The target was a bacterial acyl-CoA thioesterase of the YbgC/FadM family.

Target sequence: MENRLAVKVYYEDTDALGVVYYANYLKYFERSRTELIAGMGKTVREWNEDGYNFVVVKMTIKFHQPGKLGDECEVRTKIVPGSDYKLKMHQRLYRGEQLLTEADVHIACLDEDLTIRELPEMLVVWDDD

Starting minibinder sequence: ESLLDRPIEDLTDEEFQELIRSLFGEDFKAIAEGAVVDVIVPVEDRPRFEELLEEAMRQIKKMPGLEFTFFFDDDGNYVVRIRKLR

All structures and binding effects described here were computed, not measured.

The first design paired F68N with T69N and was expected to weaken binding greatly. In the starting binder, which served as the baseline, both residues lay on the third strand. Phe68 made a backbone hydrogen bond to target Ile61 and rested against target Phe63, while Thr69 touched target Lys58 and hydrogen-bonded to target Thr60. The variant could not be placed reliably on the target, perhaps because asparagine favors strands poorly and cannot replace an aromatic surface.

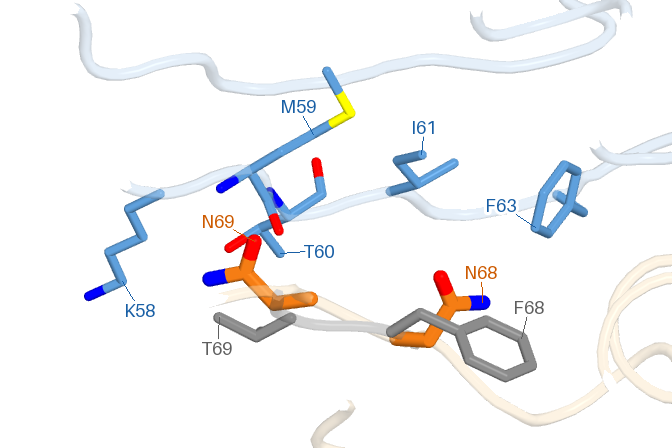
F68N and T69N are overlaid on the earlier pose near target Lys58 to Ile61 and Phe63, with old side chains gray, new ones orange and target residues blue. Here and below, any dashes link polar atoms that lie close in one sampled model; some don't hold up in repeat predictions, and the text doesn't count them.

For P64A, F68M and L85I together, the predicted effect on binding was strongly favorable. Met68 kept the backbone bond and the contact with target Phe63, and its flexible, nonpolar side chain also packed against target Tyr22 and Ile61. In the binder's loops, Ile85 gained a contact with target Lys62, while Ala64, like the proline, only grazed the target. Binder Gly65 and Leu66 formed backbone bonds to target Phe63, and Leu66 packed against it too. Fuller packing and longer strand pairing probably helped, though no swap could be credited alone. This design became the baseline.

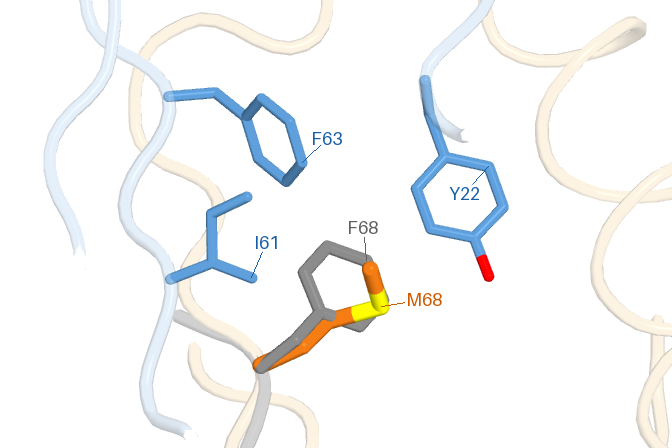
F68M is shown with target Tyr22, Ile61 and Phe63.

When A64V and E67R were introduced, the modelled complex was much weaker. Binder Glu67, on the third strand, had formed a salt bridge with target Lys62, and arginine put a positive charge beside that lysine instead. Val64 gained contact with target His64, but binder Leu66 lost its packing on target Phe63. Charge repulsion was a plausible contributor.

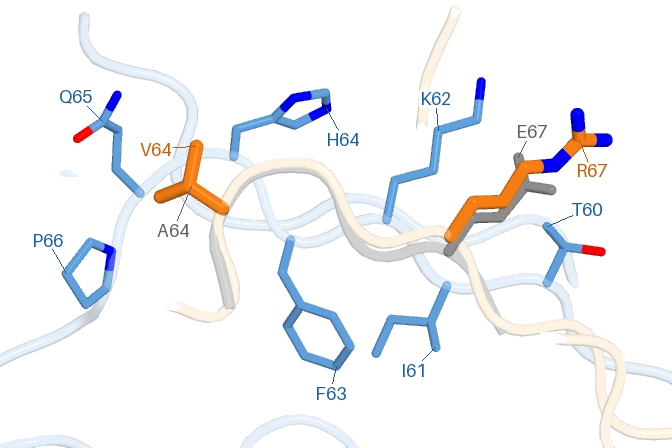
E67R and A64V are shown with target residues Thr60 to Pro66.

Engineered into the baseline, E54R, E67Q and M68S loosened predicted binding severely, leaving no dependable pose. Glu54, on the binder's second helix, had only brushed the target. The strand swaps looked more consequential: glutamine lacked the charge to pair with target Lys62, and serine was too small and polar to replace methionine against target Tyr22, Ile61 and Phe63.

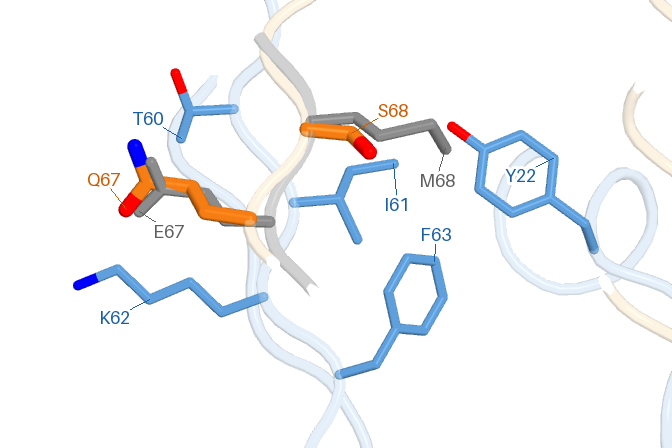
M68S and E67Q are shown with target Tyr22 and Thr60 to Phe63.

R58Y with L66V was expected to weaken binding markedly. On the binder's second helix, Tyr58 kept the arginine's contact with target Tyr21 and added one with target Asp15. Val66 retained the backbone bond to target Phe63 but no longer packed against it. Either the shorter side chain or the loss of a positive charge near target Asp15 could have mattered.

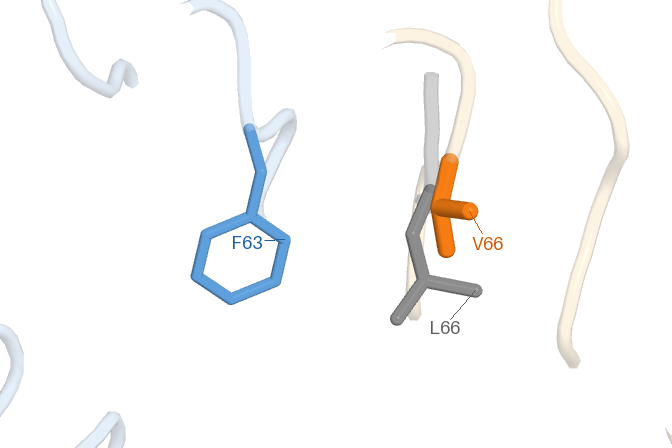
L66V is shown beside target Phe63.

For M57V plus F71I, the computed effect was strongly unfavorable. Binder Met57 had reached from the second helix to target Tyr22 and Phe63, whereas valine reached only Tyr22. Binder Gly65 and Leu66 also lost their backbone bonds to target Phe63, and Leu66 its packing. Since binder position 71 hardly met the target with either side chain, the shortening at 57 seemed the likelier cause.

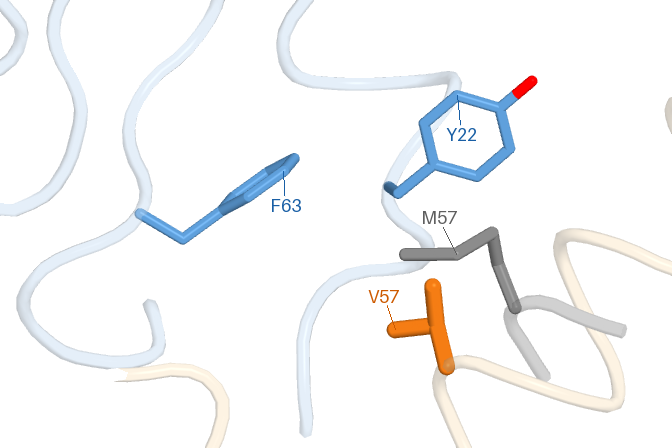
M57V is shown with target Tyr22 and Phe63.

With E54Y, M57F and F70Q introduced, the predicted complex was far weaker. Tyr54 picked up target Tyr21, but Phe57 touched only target Tyr22, and both it and binder Met68 lost contact with target Phe63. Gln70 preserved the strand's backbone bond to target Met59. A rigid ring at 57 may have fitted poorly, or the polar glutamine may have disturbed the binder's own packing.

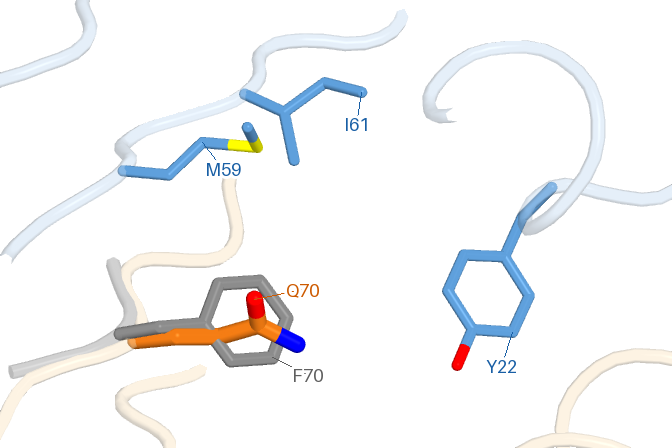
F70Q is shown with target Tyr22, Met59 and Ile61.

Built into the baseline alone, M63F tightened predicted binding. The methionine, in the loop before the binder's third strand, had touched only target Phe63. Phenylalanine kept that contact and added target Tyr22 and Tyr25, suggesting that a flat, nonpolar ring suited this aromatic cluster. The gain came even though binder Leu66 stopped packing on target Phe63, and the design became the new baseline.

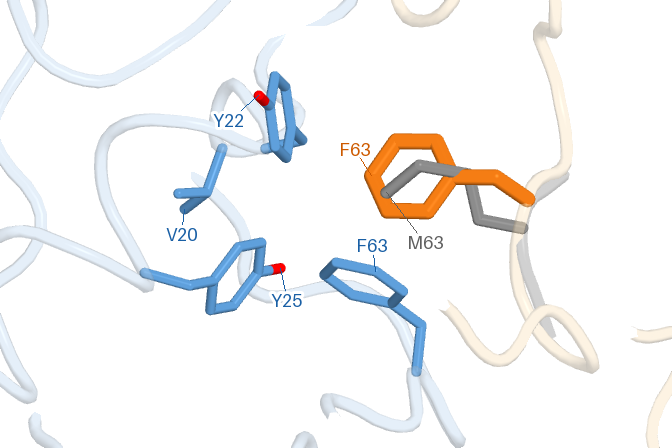
M63F is shown with target Val20, Tyr22, Tyr25 and Phe63.

F63Y, L66F and I85L together were expected to reduce binding sharply. Binder Tyr63 hydrogen-bonded to the backbone of target Val20 and touched target Phe63 and Pro66, but lost target Tyr22 and Tyr25. Phe66 packed on target Phe63, yet the backbone bonds from binder positions 65 and 66 disappeared, and Leu85 made no lasting contact. The new interactions apparently did not repay the lost aromatic packing and strand pairing.

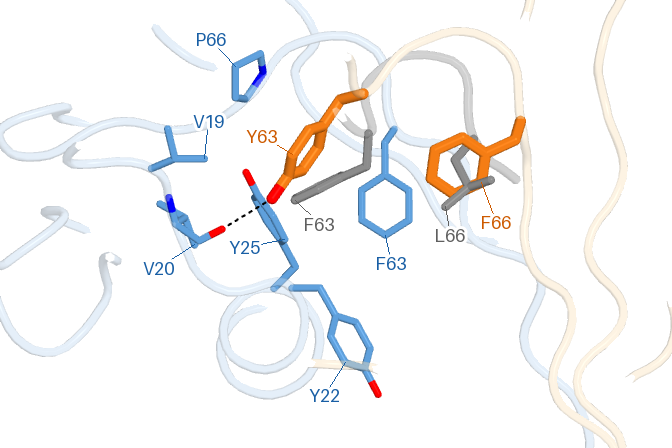
F63Y and L66F are shown with target Val19, Val20, Tyr22, Tyr25, Phe63 and Pro66.

For F63I alone, the predicted effect was unfavorable. Isoleucine still met target Phe63 but reached neither target Tyr22 nor Tyr25. Being hydrophobic was evidently not enough at this loop position, where the breadth of the ring seemed to count.

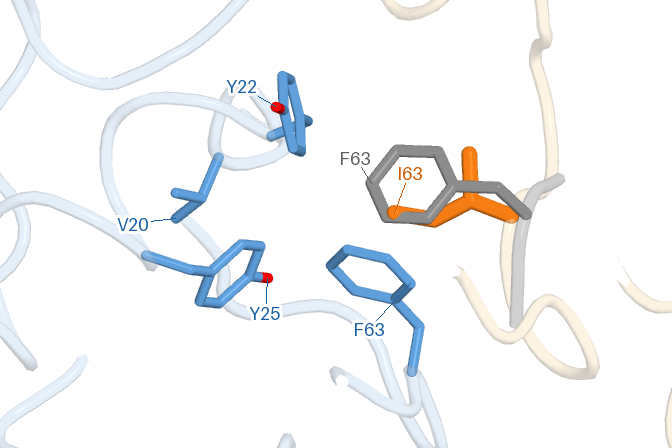
F63I is shown with target Val20, Tyr22, Tyr25 and Phe63.

When L66I was introduced, the modelled complex was essentially no different. Both residues made the same backbone bond to target Phe63, an interaction that a similarly sized nonpolar side chain could be expected to preserve. The baseline kept its leucine.

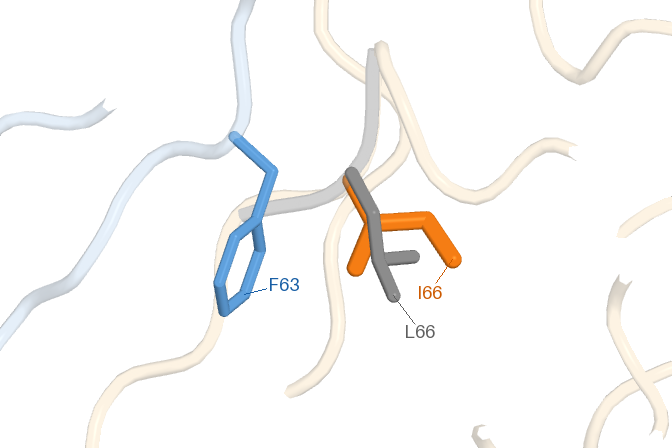
L66I is shown beside target Phe63.

Placed in the baseline, M57L, G65L and L66K loosened computed binding greatly. Leu57 still touched target Tyr22 and Lys66 kept its backbone bond, but Leu65 lost the bond that glycine had made to target Phe63. Binder Phe63 also lost target Tyr22, and binder Ile85 lost target Lys62. Glycine may have allowed a backbone shape at the start of the strand that leucine could not easily adopt.

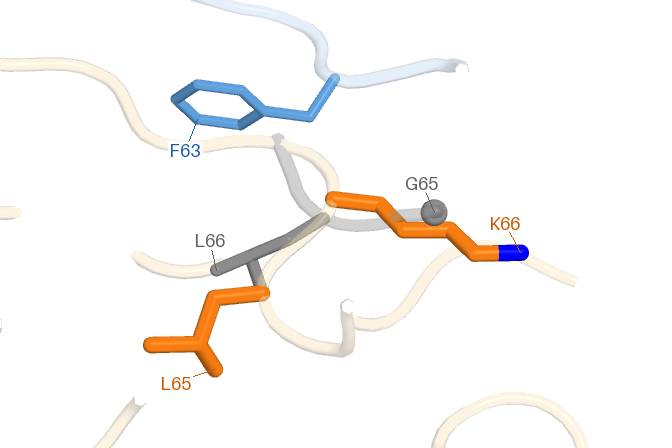
L66K and G65L are shown beside target Phe63.

F63M with F71M was expected to weaken binding. Met71 touched target Lys58 just as the phenylalanine had. Restoring binder Met63 gave up target Tyr22 and Tyr25, although binder Leu66 regained its packing on target Phe63. This mirrored the M63F result and again pointed to the ring at binder position 63.

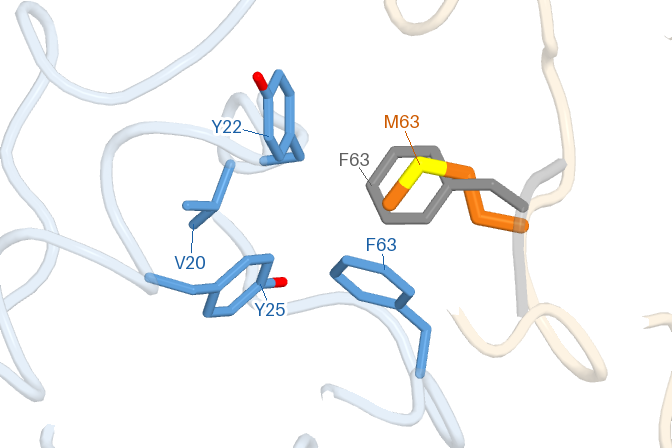
F63M is shown with target Val20, Tyr22, Tyr25 and Phe63.

For L53A and L66N, the predicted effect was heavily unfavorable. Ala53, on the second helix, still touched target Tyr22, but Asn66 lost the backbone bond to target Phe63. Binder Phe63 parted from target Tyr22 and Tyr25, and binder Met68 from target Tyr22. Binder Glu54 gained hydrogen bonds to the backbone of target Tyr22 and Ala23, so the binder may have shifted, exchanging nonpolar packing for less useful polar contacts.

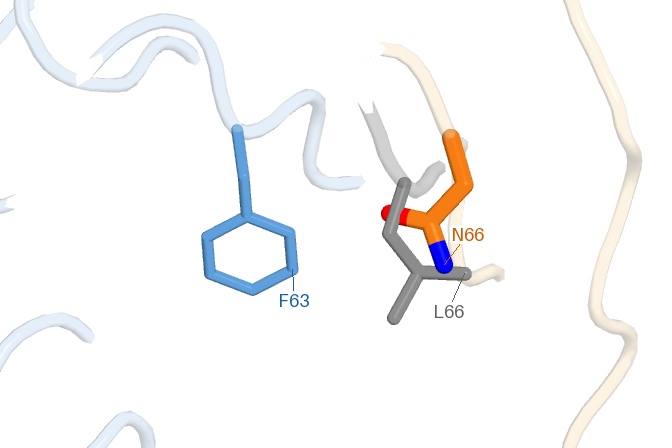
L66N is shown beside target Phe63.

When T12S and F16L were introduced, the predicted complex was tighter. Neither position, one in a binder loop and the other in its first helix, had a stable target contact before or after. Elsewhere, binder Glu54 gained target Ala23 and binder Ile85 gained target His64, while binder Glu67 lost its salt bridge to target Lys62. The contacts did not clearly explain the gain, which may have been indirect. Both swaps entered the baseline.

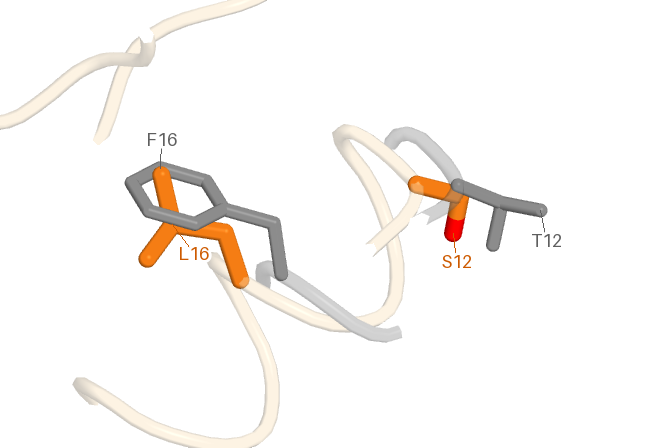
T12S and F16L are shown, with no target residue close enough to draw.

Engineered into that baseline, L4V, D10E and E33R left predicted binding about the same. The first two lay in loops and the third on the binder's first strand, all without steady target contact before or after. Even the charge reversal was tolerated in this combination, and the baseline stayed as it was.

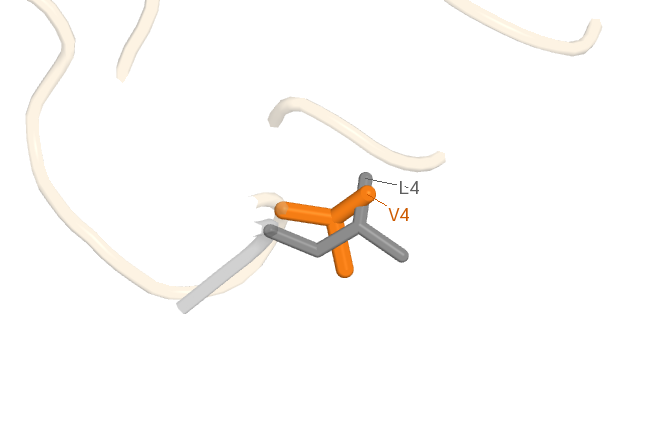
L4V is shown, with no target residue close enough to draw.

The best design therefore carried T12S, F16L, M63F, P64A, F68M and L85I. It had a confidently modelled interface and was predicted to bind far better than the starting binder.

Final sequence: ESLLDRPIEDLSDEELQELIRSLFGEDFKAIAEGAVVDVIVPVEDRPRFEELLEEAMRQIKKFAGLEMTFFFDDDGNYVVRIRKIR

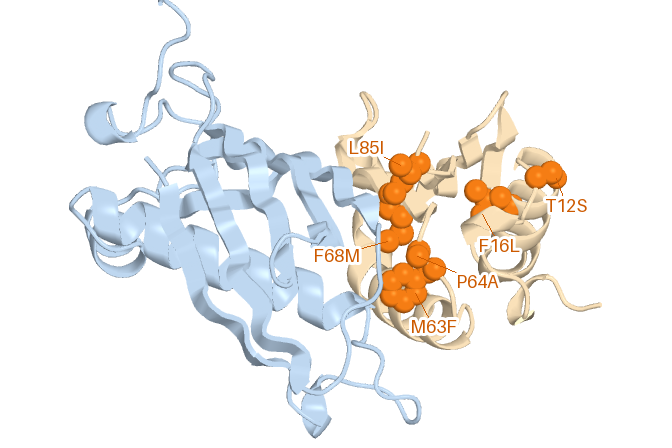
The final complex is shown with the target pale blue, the binder pale orange and the side chains that differ from the start as orange spheres.

Overall, the predictions favored a binder that paired a strand with the target and packed against its aromatic cluster. Binder Gly65, Leu66, Met68 and Phe70 supplied backbone bonds to target Phe63, Ile61 and Met59, and Thr69 hydrogen-bonded to target Thr60. Against target Tyr22, Tyr25 and Phe63, the clearest preference was phenylalanine at binder position 63, ahead of methionine or isoleucine. Leucine and isoleucine served equally at 66.

Other preferences rested on combined swaps and were less certain. They included flexible, nonpolar methionines at binder positions 57 and 68, leucine at 53 against target Tyr22, glycine at 65, and isoleucine at 85 beside target Lys62 to His64. Glutamate suited 67, although its salt bridge was dispensable. The predictions argued against small polar residues at 66 or 68, a positive charge facing target Lys62, and new contacts gained at the expense of strand pairing or aromatic packing.